# Designing a minibinder against a DUF177 domain-containing protein

Our target is a DUF177 domain-containing protein from Bacteroidota.

Here is the target sequence: MKKRDFDIAFRGLALGPHEFQYDLDDTFFTLFEYSDYQGLIGKAELMMLKSETVLDLEWRFTGNIEAPCDVTNEVYTQALTNSFAMQIKFGDEYNDENEELLILPHGDYKFNVGQMIYELVVLSIPSKLLGPNAGSGLEDFIEEEEDEKEEKTDPRWDQLKNLLNK

And here is the starting minibinder: QKEKEEKFKELKEIIKNVAPFFLPREARLMKEIVRQAESGRRFSSRYKKYLKKNFPKNFDFFELLFKVIKKIQ

This is the structural model for those sequences.
Amino acid sequence: MKKRDFDIAFRGLALGPHEFQYDLDDTFFTLFEYSDYQGLIGKAELMMLKSETVLDLEWRFTGNIEAPCDVTNEVYTQALTNSFAMQIKFGDEYNDENEELLILPHGDYKFNVGQMIYELVVLSIPSKLLGPNAGSGLEDFIEEEEDEKEEKTDPRWDQLKNLLNK
Amino acid sequence: QKEKEEKFKELKEIIKNVAPFFLPREARLMKEIVRQAESGRRFSSRYKKYLKKNFPKNFDFFELLFKVIKKIQ
């Protein structure tokens, strides 16, 4: 699997709908140097509607990873699903600050969807990974008590703020 | 270029130092964000929305991290 496998050359496409499919496995994670999880098997699907000045994209992902259960540490198969919609428009500079809109520089004839698929997959992973044996038998103190305030001696933010201000 | 490399090296050291104060999954995610940013990748607002939804207690730290990354890049 190579980065160029995710190029879409849109300039030569007719106006109207176009479909793209990407079969994903651990070689995709390797391509992005992603090491948090493994055992990826899935499919990312793109429906792209080409208009004269806009590309409308609808993304869908379904798949699985092998993940350790947060309760039991036993590895299990975690099912993953995700979808999102976005637009591509053209402007002076690349801009991805808007959740639903991507701006590409004028003159581009292709774009690479690898990062979009990476986020589609990674953002499908739940914050809590609960395997089949994570039943109610061991609810030991995962309760976070909210402190009134974080301690003022905590250096976490100071180090990062110093780098921001340099 | 060399200045950017030095700043990313400093940022990685900061993340390593603060990791024990976070959940293991948060610490792994911070390290991944820095690594992807160092390779030139940018993060969509969907990524930030995911972090706010799934890790709300420490979202302010992630937001500060993204500000630092943007300045370095």

Every structure and binding outcome we discuss is computed by a model, and none is measured.

## 1. P24K

Predicted binding by the P24K mutant surpasses that of the starting design. Yet neither proline nor lysine at this spot in binder helix 2 touches the target steadily. Elsewhere, binder Arg42 gains a salt bridge to target Glu97, while binder Lys49 loses one to target Glu99. That trade offers no clear explanation, but this mutant becomes our running best.

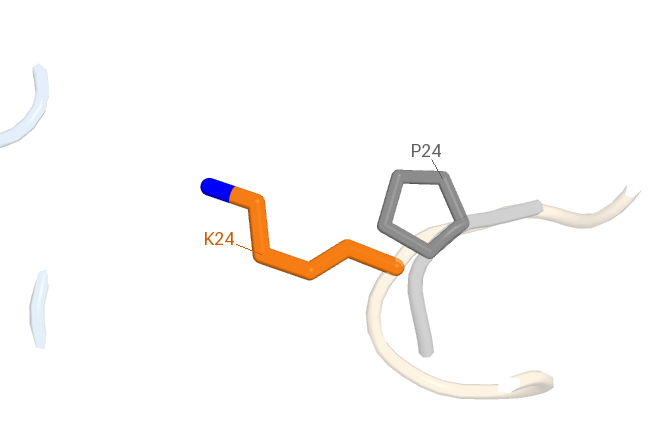
P24K, with the old side chain gray and the new one orange; target residues, otherwise blue, are too distant to appear. In every panel, a dashed line is a polar contact in that particular model; some don't hold up in repeat predictions, and the text doesn't count them.

## 2. N17D

For N17D, the predicted result is parity with the running best. Asparagine and aspartate in binder helix 1 both just graze target Gln159, so the new charge probably has little to act on. We keep Asn17.

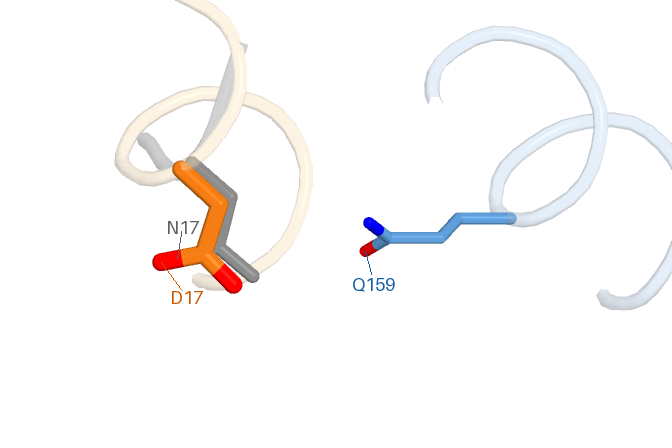
N17D beside target Gln159.

## 3. F21L

Grafting F21L onto the running best leaves its modelled grip essentially unchanged. Phenylalanine in binder helix 1 rests against target Arg156, whereas leucine only brushes that residue and others nearby. New packing between binder Leu23 and target Glu145 may compensate. Phe21 stays.

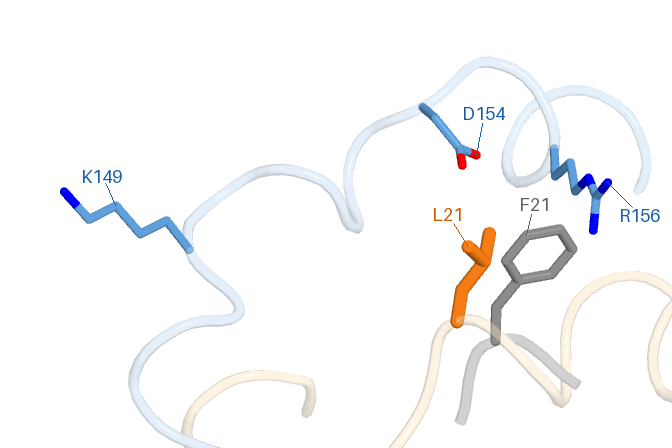
F21L with target Lys149, Asp154 and Arg156.

## 4. F43H

As for F43H, the binder is predicted to bind about as well as before. Neither ring at this binder loop position makes lasting contact with the target, which may be why the swap matters so little. We leave it behind.

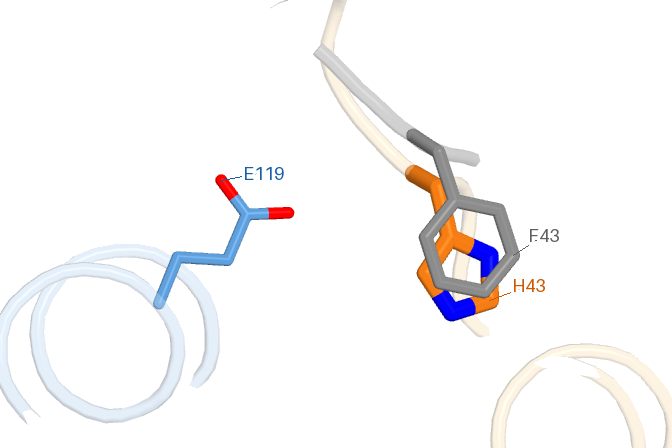
F43H near target Glu119.

## 5. R46H

With R46H in place, predicted binding is weaker than for the running best. Arginine in binder helix 3 lies against target Phe84 and Glu99 and hydrogen-bonds to the latter's backbone. Histidine retains only Phe84. A long, positive side chain seems better suited to reaching this acidic target loop, so we keep Arg46.

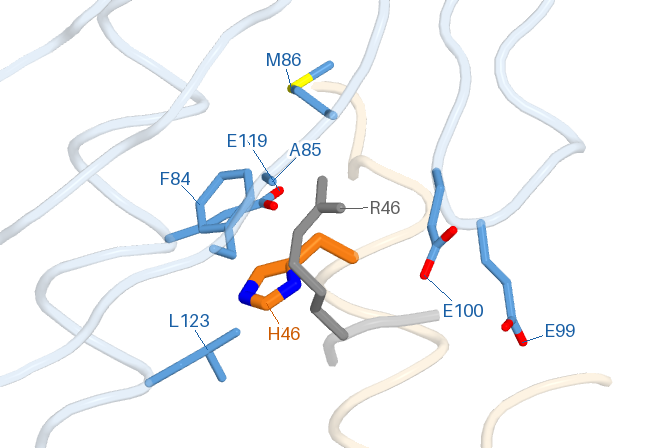
R46H among target residues including Phe84, Ala85 and Glu99.

## 6. V18A, E32K and F61M

Computed binding by the mutant carrying V18A, E32K and F61M trails that of the running best. It cannot be placed reliably on the target, so we have only the old contacts. Binder Val18 in helix 1 meets target Arg156, and binder Phe61 in helix 4 covers target Arg156, Trp157 and Leu160. Binder Glu32 in helix 2 touches target Tyr34 and hydrogen-bonds to Tyr118. Reduced hydrophobic packing or the loss of that hydrogen-bond acceptor could be responsible. We adopt none of these mutations.

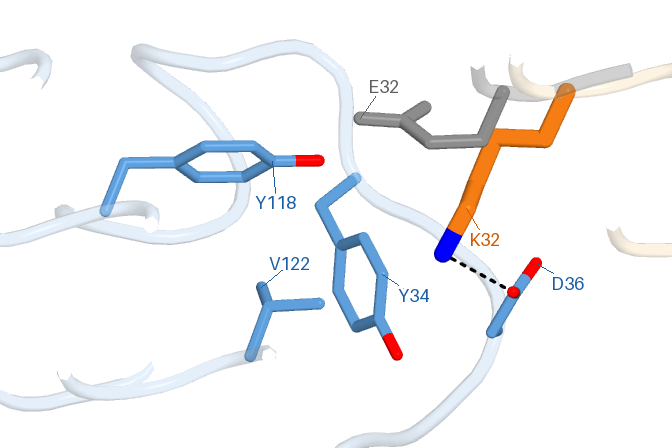
E32K with target Tyr34, Asp36, Tyr118 and Val122.

## 7. R25H, E32D and K49N

We examine R25H, E32D and K49N together, and the result is a large predicted gain over the running best. In binder helix 2, His25 settles against target Ser127, which arginine only skimmed, and the shorter Asp32 preserves the contacts with target Tyr34 and Tyr118. In binder helix 3, Asn49 hydrogen-bonds to target Glu99, where lysine had no steady partner. Shorter polar side chains may fit this surface better, though we cannot credit any one alone. All three go forward.

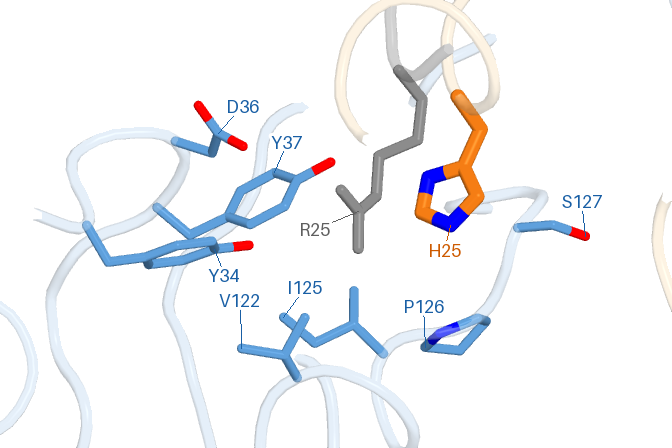
R25H with target residues including Tyr37, Ile125, Pro126 and Ser127.

## 8. Y50Q

Grafting Y50Q onto the running best greatly loosens its predicted grip. Both residues, in binder helix 3, contact target Leu123, but a broad aromatic ring probably covers a leucine much better than a polar amide does. Binder Phe21 and Arg46 also lose their hydrogen bonds to target Arg156 and Glu99, respectively. We hold on to Tyr50.

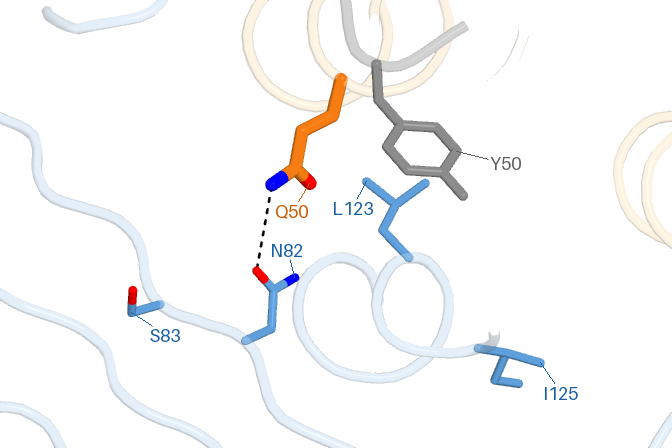
Y50Q with target Asn82, Ser83, Leu123 and Ile125.

## 9. D32M, R35L and F61L

As for D32M, R35L and F61L, the binder ends up with far worse predicted binding, and no trustworthy arrangement of the complex emerges. In the running best, binder Asp32 hydrogen-bonds to target Tyr118, while its helix 2 neighbor Arg35 bonds to the backbone of target Glu33 and pairs with target Asp36. Hydrophobic replacements are poorly equipped for those jobs. Leucine at binder position 61 also offers less surface to target Trp157 and Leu160. Any of these could matter, and we discard the set.

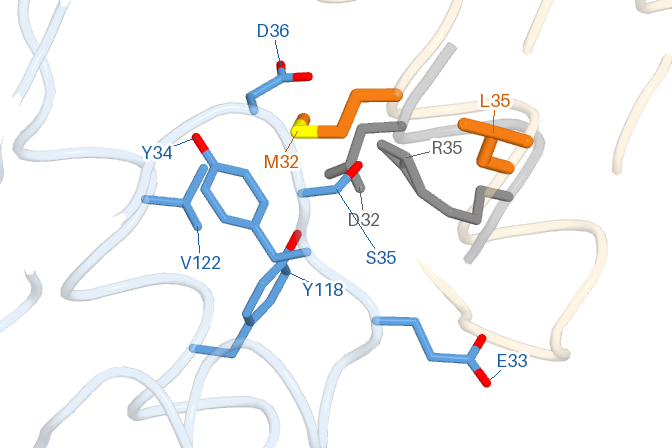
D32M and R35L with target residues including Glu33, Tyr34, Asp36 and Tyr118.

## 10. H25K, R41F and F43L

With H25K, R41F and F43L in place, modelled binding is far weaker than for the running best. Binder Lys25 still meets target Ser127 and adds a hydrogen bond to the Pro126 backbone. In the binder's loop, position 43 remains marginal, while Phe41 lies against target Lys3, Phe32 and Gln115 but lacks arginine's bond to the backbone of target Leu31. Binder Ser39 and Ser45 lose hydrogen bonds too. Lost polar anchoring may outweigh the new contacts, though we cannot separate the mutations. None is kept.

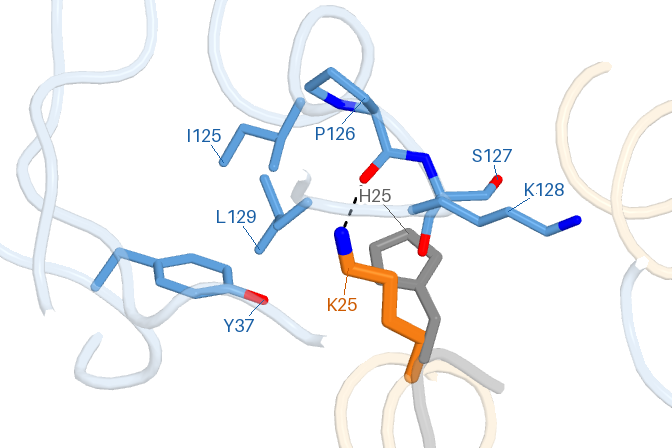
H25K with target residues including Tyr37, Pro126 and Ser127.

## 11. S39G and F55L

Predicted binding by the mutant with S39G and F55L resembles that of the running best. Glycine in binder helix 2 gives up serine's hydrogen bond to target Glu33, and leucine in a binder loop loses phenylalanine's faint touch on target Ser127. These contacts appear dispensable, although new packing of binder Phe43 against target Tyr118 may offset them. The running best stands.

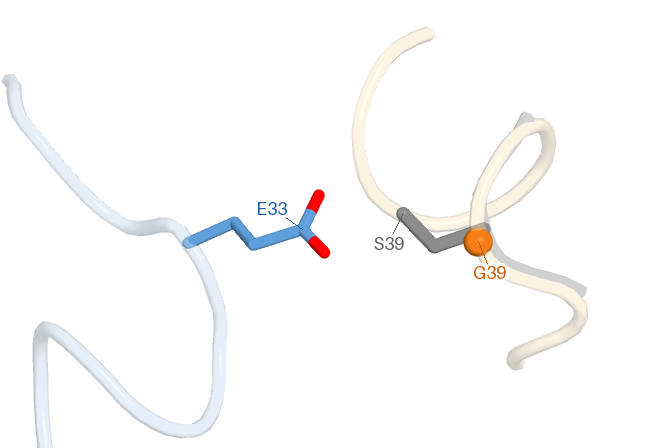
S39G beside target Glu33.

## 12. S44H, R46I and K57V

For S44H, R46I and K57V, the computed result is a loss relative to the running best. In the binder's loop, His44 keeps the backbone hydrogen bond to target Glu119 and reaches Gln115 and Met116, but loses serine's side-chain bond. Binder Ile46 contacts target Phe84, Met116, Glu119 and Leu120, yet lets go of Glu99. Val57, in the next binder loop, drops a slight contact with target Glu150. The echo of R46H suggests that holding Glu99 matters, without isolating the cause. We pass on all three.

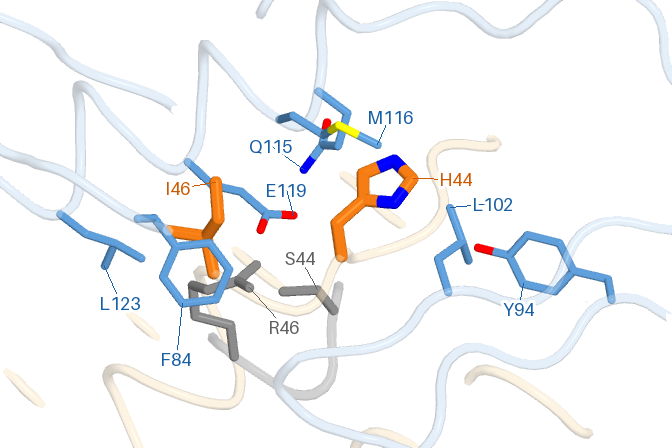
R46I and S44H with target residues including Phe84, Gln115, Met116 and Glu119.

## 13. L29F and R42K

Grafting L29F and R42K onto the running best improves its predicted grip. Leu29 in binder helix 2 had no steady partner, but phenylalanine reaches target Leu123. In the binder's loop, Lys42 keeps the backbone hydrogen bond to target Gln115 and sheds arginine's packing against target Tyr94. Extra hydrophobic cover for Leu123 is a plausible explanation, but the mutations arrive together, and we carry both forward.

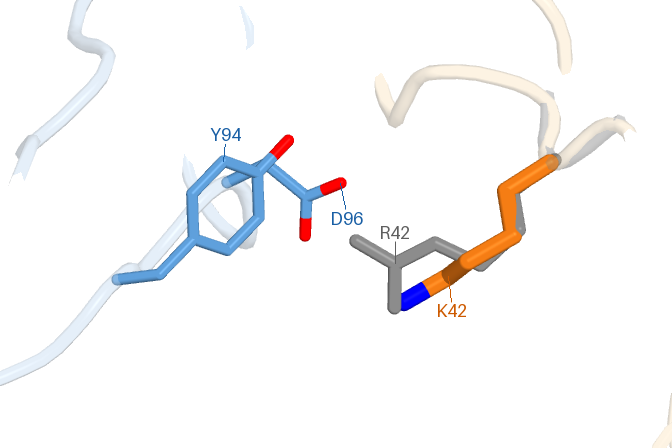
R42K with target Tyr94 and Asp96.

## 14. I14T

As for I14T, the binder is expected to bind about as well as before. Threonine in binder helix 1 sits against target Gln159 and Leu163, just as isoleucine does. Its similarly branched shape apparently suffices despite the hydroxyl. We retain Ile14.

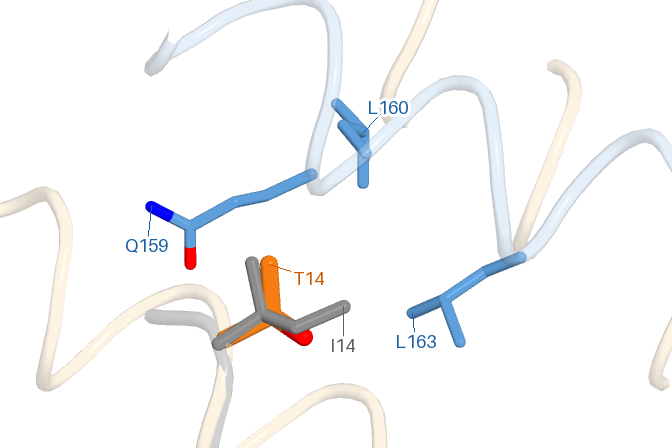
I14T with target Gln159, Leu160 and Leu163.

## 15. S45H

With S45H in place, predicted binding is weaker than for the running best. At the start of binder helix 3, both residues hydrogen-bond to the backbone of target Asp96 and Glu97 and lie against Glu97 and Glu99, so the local contacts do not explain the loss. Farther off, binder Gln36 loses its bond to target Tyr118, and binder Tyr50 gains one to the backbone of target Ile125. Ser45 stays.

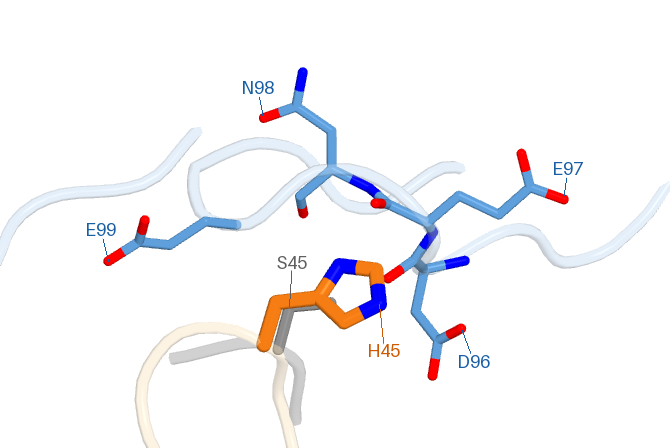
S45H with target Asp96, Glu97, Asn98 and Glu99.

## 16. F43P

Modelled binding by the F43P mutant surpasses that of the running best. Proline, like phenylalanine, only grazes target Gln115 and Glu119. Nearby, binder Asp32 shifts its packing from target Tyr34 to Tyr118, and binder Arg35 takes up Tyr34. Binder Gln36 trades its hydrogen bonds with target Phe32 and Tyr118 for one with Gln115. Proline may restrain the binder's loop in a way histidine could not, reseating helix 2. We keep it.

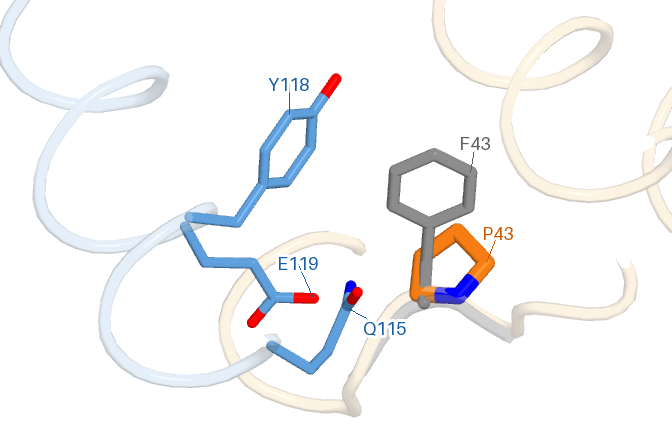
F43P with target Gln115, Tyr118 and Glu119.

## What this target wants

Our overall best carries P24K, R25H, L29F, E32D, R42K, F43P and K49N. It is predicted to bind far better than the starting design, with a confidently modelled interface.

Here is its sequence: QKEKEEKFKELKEIIKNVAPFFLKHEARFMKDIVRQAESGRKPSSRYKNYLKKNFPKNFDFFELLFKVIKKIQ

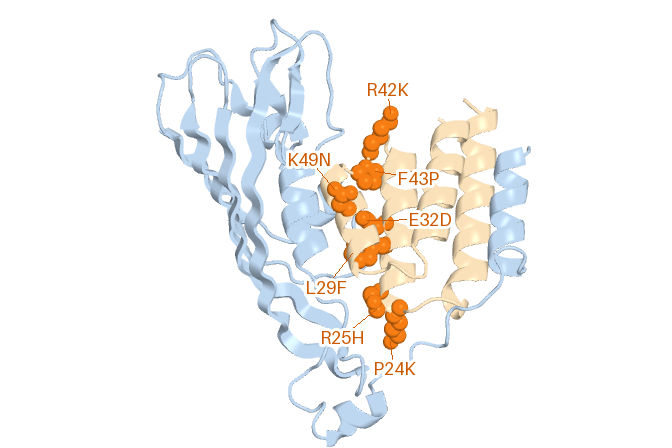
The whole final complex, with the target pale blue, the binder pale orange and the side chains that differ from the start as orange spheres.

So what do the predictions favor? First, aromatic cover for target Leu123, from binder Phe29, Tyr47 and Tyr50. The target's helix around Trp157, Leu160, Leu163 and Leu164 is likewise met by hydrophobic residues, including binder Leu11, Phe61, Leu64, Leu65 and Val68, though none of these is tested alone.

Second, they favor well-placed polar groups. These include a carboxylate at binder position 32 for target Tyr118, arginine at 35 for target Glu33 and Asp36, and arginine at 41 for the backbone around target Phe32. Small binder serines at 44 and 45 meet target Glu119 and the Asp96–Glu97 backbone, while binder Arg46 and Asn49 hold target Glu99. Binder His25 rests on target Ser127, and Lys24 and Pro43 help with little or no direct contact.

The clearest things to avoid, from single mutations, are glutamine at binder position 50 and histidine at 45 or 46. The combined mutants also caution, less directly, against removing the acid at 32, the arginines at 35 and 41, or the ring at 61. Overall, the predictions favor adding hydrophobic cover while keeping the polar anchors in place.